A binder for this site faces a mixed surface: helices that display aromatic and aliphatic side chains beside charged ones. It must cover the oily parts without stranding charges away from water. The target is a DUF4911 domain-containing protein from Caldisericum exile, and the binder is a 117-residue nanobody.

Target sequence: MEDLNEVKKREVVRRIKMKKEWIWFVQAIFEDTHMAAITLGDSESLTFFYDKKNEDFINEYLSKIFAFLEKEDL

Starting nanobody: QVQLQESGGGLVQPGGSLRLSCAASGSPIIDFVGGWYRQAPGKQREPVAISLASGSTYYAEPVKGRFTISRDNAQNKVYLQMNSLKPEDTAVYYCWLLDLGLVPFSWGQGTQVTVSS

In silico complex, binder last:
Amino acid sequence: MEDLNEVKKREVVRRIKMKKEWIWFVQAIFEDTHMAAITLGDSESLTFFYDKKNEDFINEYLSKIFAFLEKEDL
Amino acid sequence: QVQLQESGGGLVQPGGSLRLSCAASGSPIIDFVGGWYRQAPGKQREPVAISLASGSTYYAEPVKGRFTISRDNAQNKVYLQMNSLKPEDTAVYYCWLLDLGLVPFSWGQGTQVTVSS
Repeated sequence: MEDLNEVKKREVVRRIKMKKEWIWFVQAIFEDTHMAAITLGDSESLTFFYDKKNEDFINEYLSKIFAFLEKEDL
Repeated sequence: QVQLQESGGGLVQPGGSLRLSCAASGSPIIDFVGGWYRQAPGKQREPVAISLASGSTYYAEPVKGRFTISRDNAQNKVYLQMNSLKPEDTAVYYCWLLDLGLVPFSWGQGTQVTVSS
């Protein structure tokens, strides 16, 4: 079993803003990837917890999601 | 590049039902996340339903228990069954697909749903 302190050193924590009506959408999409744990930050943000080894996938996936969210000039 | 075409919208009375269809071409949809969002005049887009590649489904709170998303991977289609329709469901409905393998996010031109007496 890994040392909890070493796991915490590899964990990336990011807070990302989005409109509240899309929070469940982003949470649901990431559930199936198993690449990140997600909690509510505040009413308009999500906090992502993931192993740094997954960061490239997380960044690319988020980029696609935000390109979609911003298409309508919200 | 995946192209999407929505159909099945129309005018229906409160309490009625409609089934929306989304035909995909250009790639098989089996590995895609698929879903529906809607936009009413003067309002922002909102997500409606999600079908994950795993088969799990999720719904916006206002439509839970009334709407059902499904897919037919063999025919390359995604569906939205809408029951117990209310005037507040009036909107243009768009389907969308997202490929976890980095294919660009795709969506259709929309289909109008109008619920009024």

All structures and outcomes here come from computation, and no affinity is measured. Numbering runs sequentially along each chain, not by an antibody scheme. Mutations always belong to the binder, and each design is built on and compared with the current lead, initially the starting nanobody.

At the outset, the binder's framework and CDR2 cover target Trp24 and Phe25, CDR2 reaches target Glu31 and Asp32, and CDR3 lies along the target helix bearing Tyr61, Lys64 and Phe68.

Problem 1. What does Ser56Arg/Val103Ile do?

Solution. Predicted binding is unchanged, and the lead stays. In CDR2, Arg56 forms a salt bridge with target Glu31, where serine had no steady contact. In CDR3, position 103 loses its backbone hydrogen bond to target Lys64. Gain and loss may cancel.

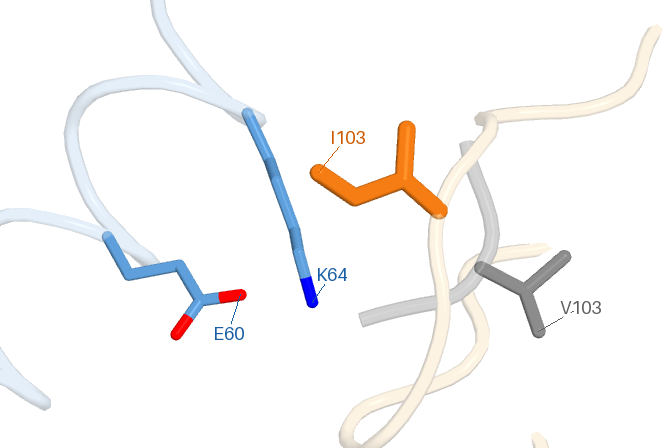
Val103Ile near target Glu60 and Lys64, with the old side chain gray, the new one orange and target residues blue. Each close-up shows one of several predicted models, with close polar atoms joined by dashes; the description keeps to bonds found in a majority of the models.

Problem 2. How does Leu100Gly/Phe105Tyr in CDR3 fare?

Solution. It leaves predicted binding unchanged and is not kept. Position 100 lets go of target Tyr61, and position 105 of target Phe68. The binder shifts, however, and its Leu102 and Arg45 pick up those same rings, which may compensate.

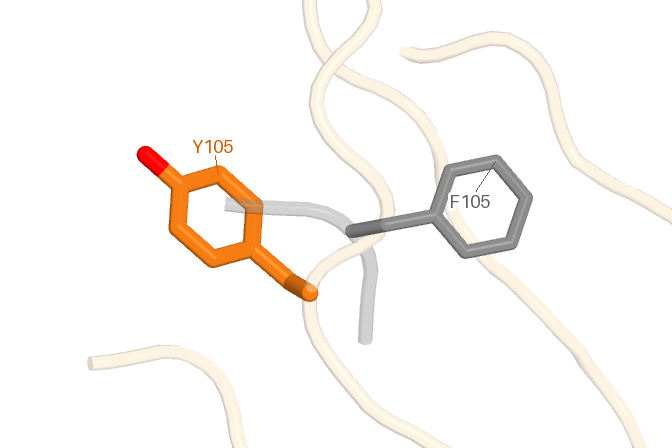
Phe105Tyr, with the old binder overlaid on the new pose and no target residue near enough to draw.

Problem 3. What follows from Leu102Arg/Val103Ile?

Solution. Predicted binding is again unchanged, so the lead stands. Arg102 gives up leucine's contact with target Glu60 and the backbone hydrogen bond to Lys64, forming no salt bridge in return. Ile103 now rests against that lysine.

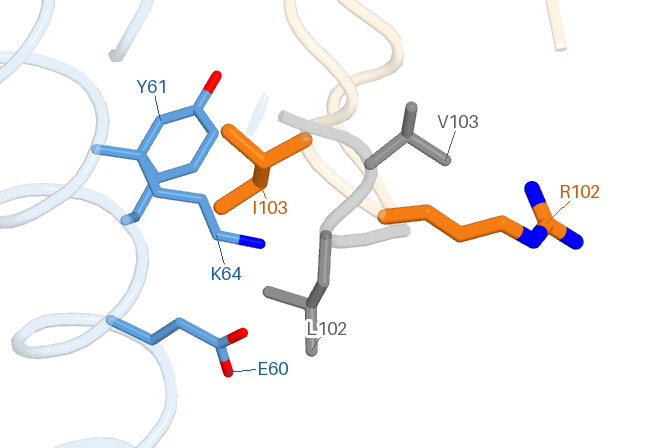
Leu102Arg/Val103Ile beside target Glu60, Tyr61 and Lys64.

Problem 4. What is the effect of Phe32Lys/Ala53Val/Val103Ile?

Solution. Predicted binding is improved, and this becomes the current lead. Position 53 in CDR2, which only grazed target Asp32, now makes a backbone hydrogen bond to it. Ile103 trades a backbone hydrogen bond for packing against target Lys64, while binder position 32 in CDR1 has no steady contact before or after. Binder Leu100 also moves from target Tyr61 to Asp32. Better seating around that aspartate may help, but no mutation is isolated.

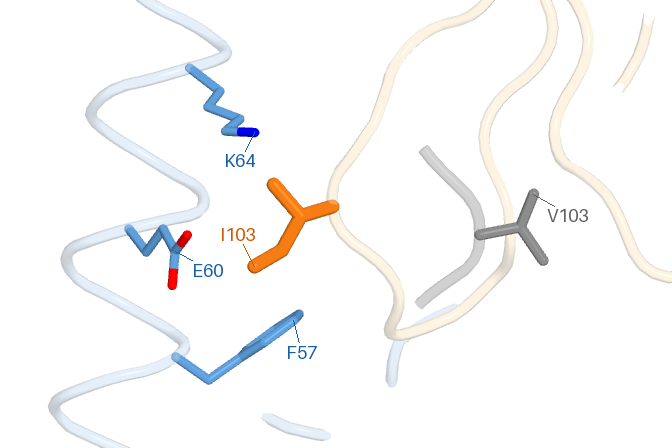
Val103Ile near target Phe57, Glu60 and Lys64, with the old binder overlaid on the new pose.

Problem 5. How does Ile50Leu/Phe105Ala compare?

Solution. Predicted binding is reduced, and the pair is dropped. In CDR2, Leu50 keeps target Phe25 and Ile29 but loses isoleucine's contacts with Trp24 and Ala28. Ala105 retains target Phe68 without reaching Phe25 or Ile29 as the ring did. The pose shifts, and thinner hydrophobic coverage is a plausible cause of the decline.

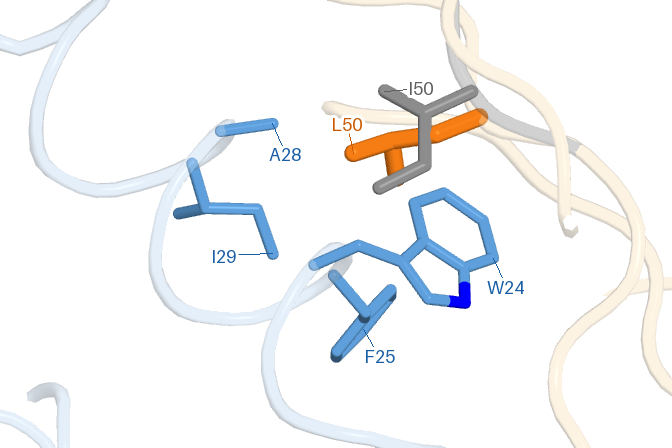
Ile50Leu against target Trp24, Phe25, Ala28 and Ile29.

Problem 6. What happens with Val53Phe/Ile103His?

Solution. The pair reduces predicted binding and is set aside. Phe53 loses the backbone hydrogen bond to target Asp32, and the more polar His103 only skims target Lys64. Both contacts arrived with the current lead, and either loss could matter.

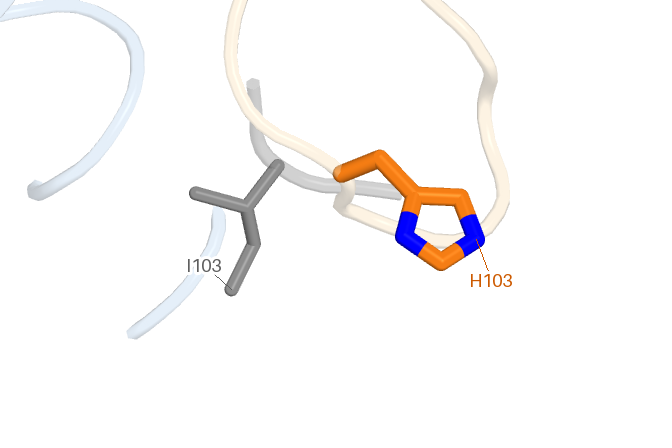
Ile103His, with the old binder overlaid on the new pose and no target residue within drawing range.

Problem 7. What does Leu52Trp/Phe105Met do?

Solution. Predicted binding is greatly reduced, and the lead stays. No reliable complex emerges, so the new contacts are unknown. In the lead, Leu52 of CDR2 sits against target Ala28, Glu31 and Asp32, where tryptophan might be too bulky. Methionine also removes the ring that spans target Phe25, Ile29 and Phe68.

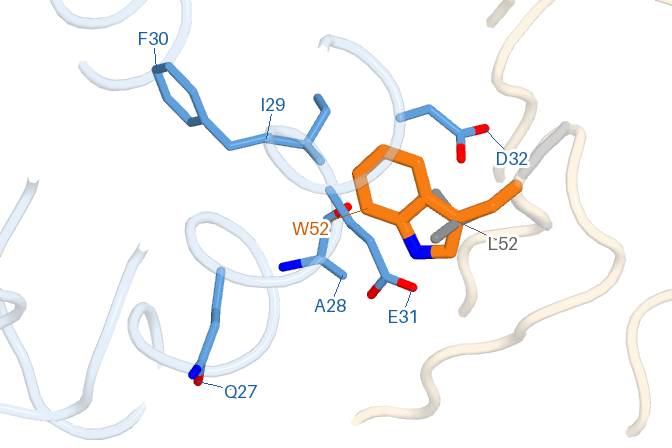
Leu52Trp overlaid on the earlier pose, near target Ala28, Glu31 and Asp32.

Problem 8. How does Ser54Leu/Ile103Leu fare?

Solution. With reduced predicted binding, it is not kept. Ser54 in CDR2 brushes target Glu31 and Asp32, whereas leucine brushes only Asp32 and offers no hydroxyl to this acidic patch. Position 103 moves from target Lys64 to Glu60 and Tyr61. These modest changes do not clearly explain the result.

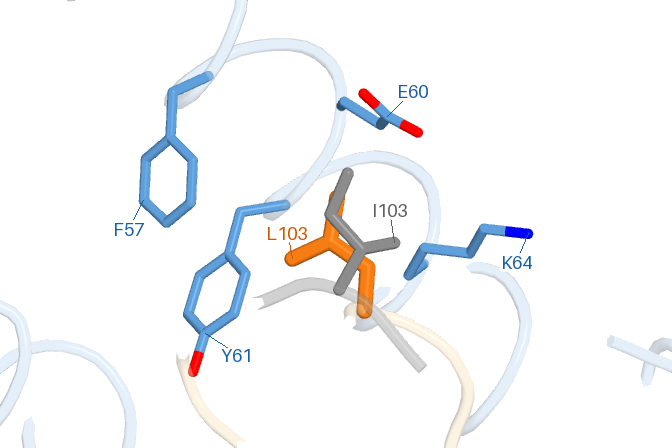
Ile103Leu among target Phe57, Glu60, Tyr61 and Lys64.

Problem 9. What comes of Tyr58Phe/Tyr59Leu/Phe105Gly?

Solution. Predicted binding is sharply reduced, and the design is discarded. Its pose is too uncertain to read. In the lead, Tyr58 of CDR2 covers target Trp24 and Ala28 and hydrogen-bonds to Glu31, while its neighbor Tyr59 only grazes that tryptophan. Phenylalanine cannot make the bond, and Gly105 removes a hydrophobic side chain entirely. Either could contribute.

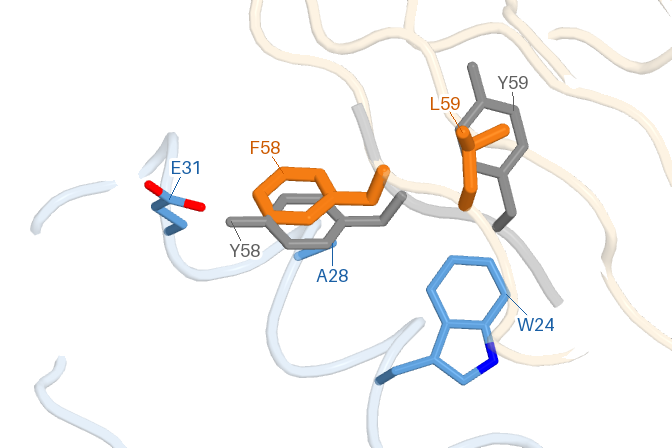
Tyr58Phe/Tyr59Leu near target Trp24, Ala28 and Glu31.

Problem 10. What is the effect of Leu52Phe/Tyr58Ser/Tyr59Gln?

Solution. The lead stands, as predicted binding is reduced. Ser58 still touches target Trp24 but loses Ala28 and the hydrogen bond to Glu31. Phe52 also loses that glutamate, and Gln59 remains marginal. With binder Val53's bond to target Asp32 gone too, CDR2 appears less well anchored.

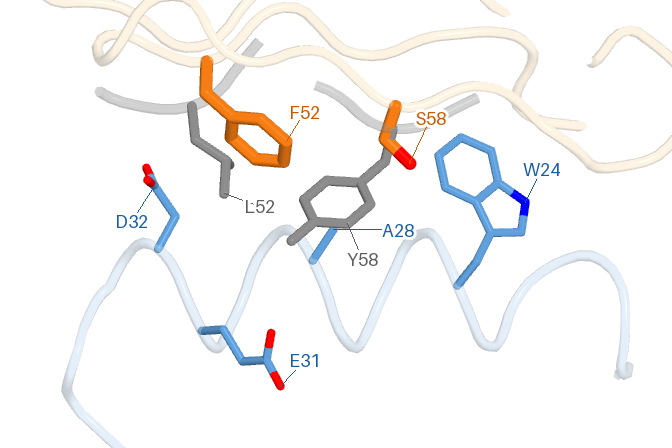
Leu52Phe/Tyr58Ser beside target Trp24, Ala28, Glu31 and Asp32.

Problem 11. What happens with Ser56Arg/Pro104Glu?

Solution. Predicted binding is greatly improved, and both mutations enter the current lead. Arg56 turns a glancing contact with target Glu31 into a salt bridge. Position 104 has no steady contact either way, but replacing proline may relax CDR3, whose Leu100 and Ile103 gain target Tyr61 and Phe57, respectively. The same salt bridge brought no net gain in design 1, so arginine cannot simply take the credit.

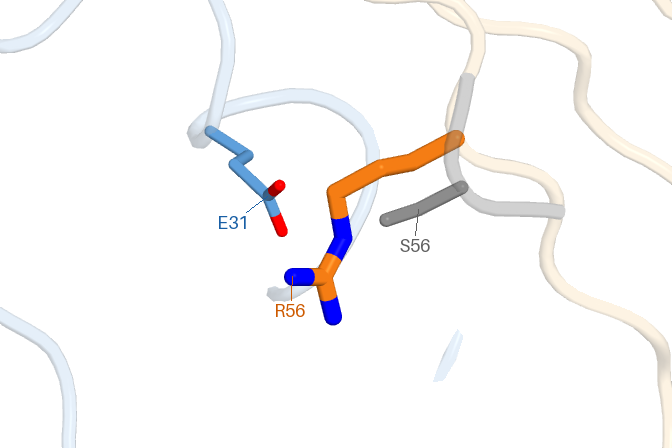
Ser56Arg beside target Glu31.

Problem 12. How does Gly34Ala/Leu98Phe compare?

Solution. This pair improves predicted binding and becomes the current lead. In CDR3, Phe98 meets target Ile29 and Tyr61 as leucine did, perhaps filling the space more fully. Position 34 has no steady target contact, though alanine could stiffen CDR1. Binder Val33 gains target Asp32, and binder Leu100 exchanges packing against target Tyr61 for a backbone hydrogen bond to it. The mutations' separate shares are unknown.

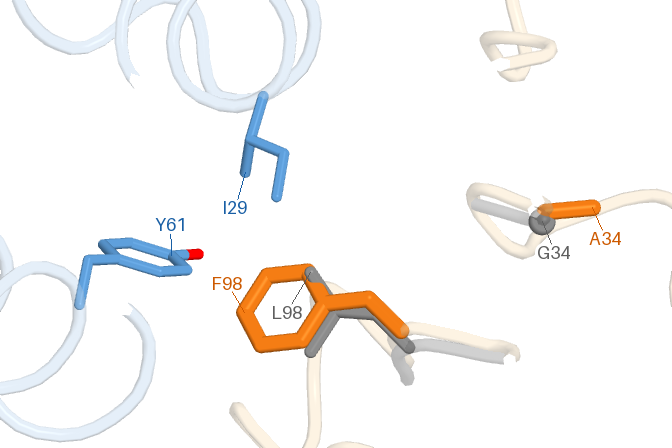
Leu98Phe and Gly34Ala, shown with target Ile29 and Tyr61.

Problem 13. What does Ser54Leu/Trp96Ile do?

Solution. Predicted binding is strongly reduced, so neither is kept. Trp96 in CDR3 spans target Phe25 and Phe68, but the smaller isoleucine reaches only Phe68. Leu54 has no steady contact. A new salt bridge from binder Arg45 to target Asp73 apparently fails to compensate.

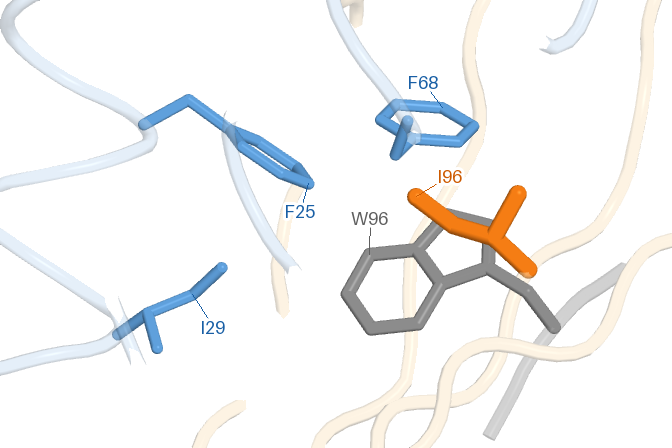
Trp96Ile near target Phe25, Ile29 and Phe68.

Problem 14. What follows from Tyr58Gln/Phe98Ala?

Solution. The design is dropped, with predicted binding much reduced. Gln58 keeps target Trp24 and Ala28 but loses Glu31, hydrogen bond included. Ala98 no longer reaches target Ile29 or Tyr61, probably leaving a gap. Several binder contacts with target Asp32 also disappear, although Ser54 gains a hydrogen bond there.

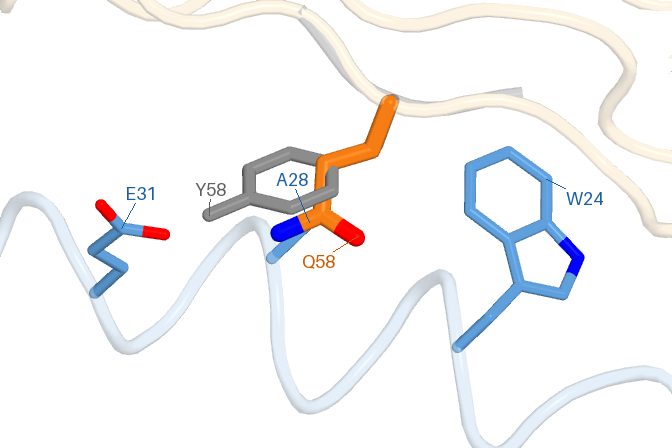
Tyr58Gln beside target Trp24, Ala28 and Glu31.

Problem 15. How does Ile50Arg/Leu52Pro/Phe105Leu fare?

Solution. Predicted binding is severely reduced, and the lead stays. Without a trustworthy pose, only hazards can be suggested. Arginine puts a charge where isoleucine meets target Trp24 and Phe25, and proline may distort CDR2 beside target Glu31 and Asp32. Leu105 replaces a ring that now touches target Phe25, Ile29, Lys64, Ile65 and Phe68.

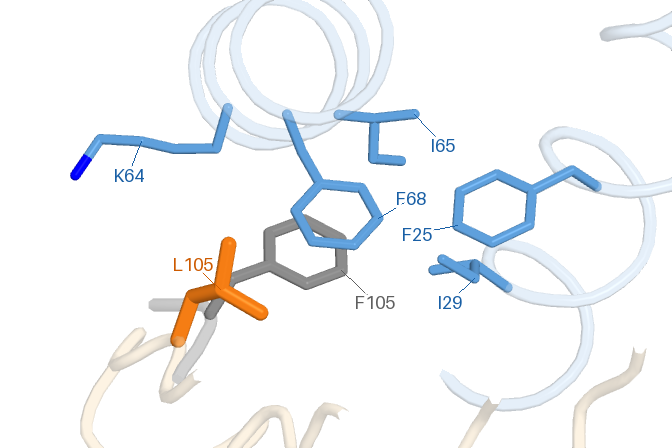
Phe105Leu overlaid on the earlier pose, among target Phe25, Ile29, Lys64, Ile65 and Phe68.

Problem 16. What comes of Leu100Phe/Phe105Trp?

Solution. Predicted binding is greatly reduced, and the pair is rejected. Phe100 keeps target Asp32 and lies against Thr33 and Tyr61, but loses the backbone hydrogen bond to the latter. Trp105 keeps the hydrophobic partners and hydrogen-bonds to the backbone of target Lys64. Crowding is possible, but the contacts do not explain so large a drop.

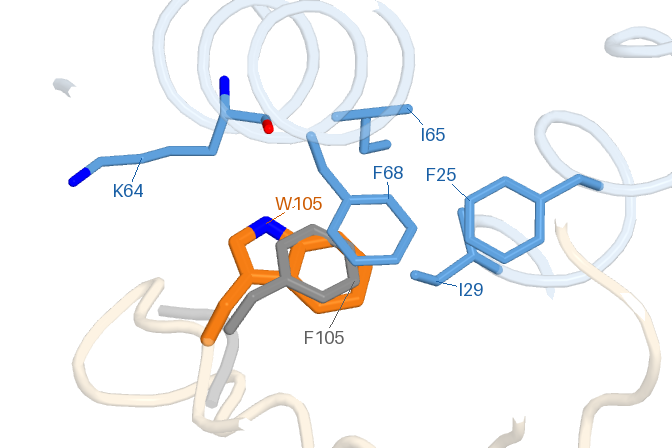
Phe105Trp among target Phe25, Ile29, Lys64, Ile65 and Phe68.

Problem 17. What is the effect of Leu52Tyr/Tyr59Ala/Phe98Trp?

Solution. These mutations sharply reduce predicted binding and are not kept. Tyr52 adds target Ala28 and a hydrogen bond to Glu31. Trp98 adds target Lys64, Ile65 and a hydrogen bond to Tyr61, while Ala59 loses a faint touch on target Trp24. Elsewhere the binder loses contacts with target Asp32, Leu69 and Asp73, so the larger rings may disturb its seating.

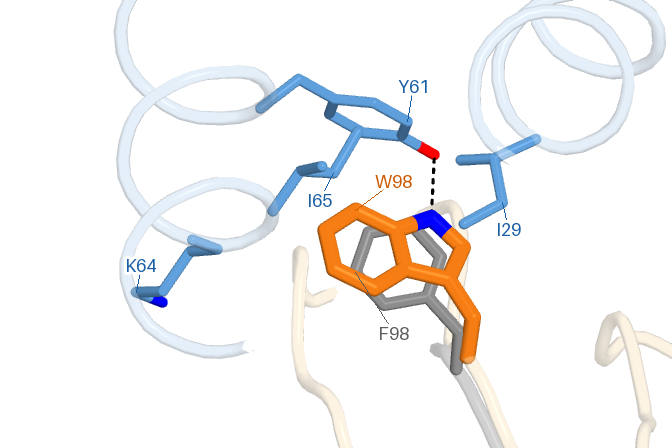
Phe98Trp beside target Ile29, Tyr61, Lys64 and Ile65.

Problem 18. What happens with Tyr59Met/Phe105Val?

Solution. Again the lead stands, with predicted binding much reduced. Met59, like tyrosine, only skims target Trp24. Val105 keeps target Phe68 but gives up Phe25, Ile29, Lys64 and Ile65. Lost packing between the target's helices is the likelier cause, though it is not isolated.

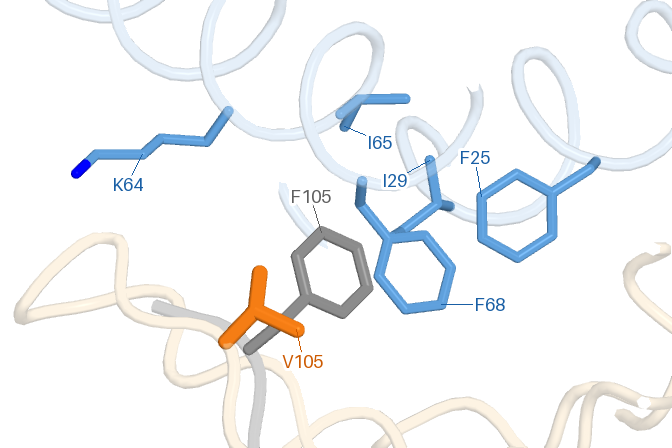
Phe105Val near target Phe25, Ile29, Lys64, Ile65 and Phe68.

Problem 19. How does Tyr59Gly/Phe98His compare?

Solution. Predicted binding is strongly reduced, and the design is discarded. His98 keeps target Ile29 and Tyr61 and hydrogen-bonds to the tyrosine, but binder Leu100 loses its own bond there and binder Phe105 loses target Phe25. A polar ring may suit this spot poorly. Gly59 remains marginal at target Trp24, yet could loosen CDR2.

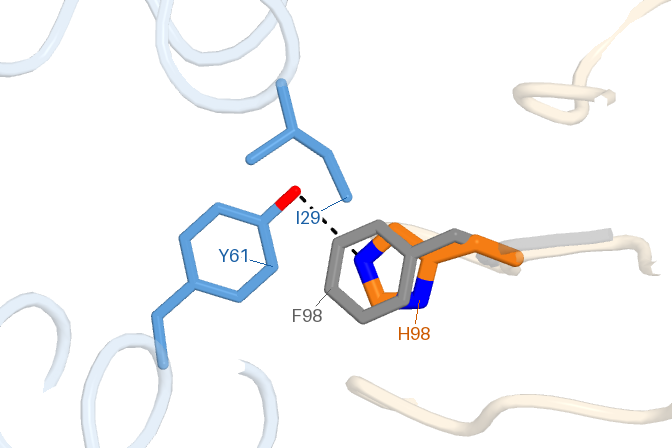
Phe98His beside target Ile29 and Tyr61.

The best design overall is design 12, with predicted binding greatly improved over the start. It carries Phe32Lys/Gly34Ala/Ala53Val/Ser56Arg/Leu98Phe/Val103Ile/Pro104Glu, and its interface is modelled with confidence.

Final nanobody: QVQLQESGGGLVQPGGSLRLSCAASGSPIIDKVAGWYRQAPGKQREPVAISLVSGRTYYAEPVKGRFTISRDNAQNKVYLQMNSLKPEDTAVYYCWLFDLGLIEFSWGQGTQVTVSS

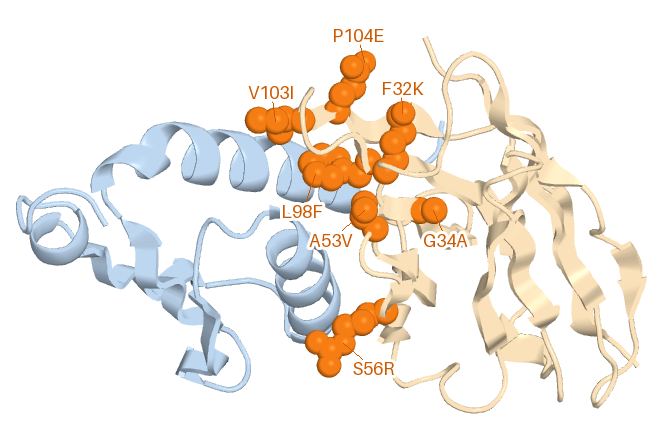
The whole final complex, with the target pale blue, the binder pale orange and side chains that differ from the start as orange spheres.

Because mutations always come in groups, preferences at single positions are inferences. The predictions favor closely fitted hydrophobic side chains across the target's helices: binder Trp96 on Phe25 and Phe68, Phe98 on Ile29 and Tyr61, Ile50 on Trp24 and Phe25, and Phe105 between the helices. Binder Ile103 lies along target Glu60, Tyr61 and Lys64, and framework Tyr37, Arg45, Pro47 and Trp107 extend the coverage around target Phe25 and Phe68.

At target Glu31, they favor a positive charge from binder Arg56 and a hydrogen-bonding ring from Tyr58. Around target Asp32, they favor the aliphatic Leu52, Val53 and Leu100, with position 53 supplying a backbone hydrogen bond.

The predictions argue against shrinking binder positions 96, 98 or 105, and equally against assuming that bigger is better. Designs with aromatics at 52, or tryptophan at 98 or 105, lose ground even where they add hydrogen bonds. So do those with leucine at 54 or any replacement of Tyr58 or Tyr59, although Tyr59 hardly meets the target. The favored binder fills the hydrophobic surface without crowding it and keeps polar partners at its acidic edge.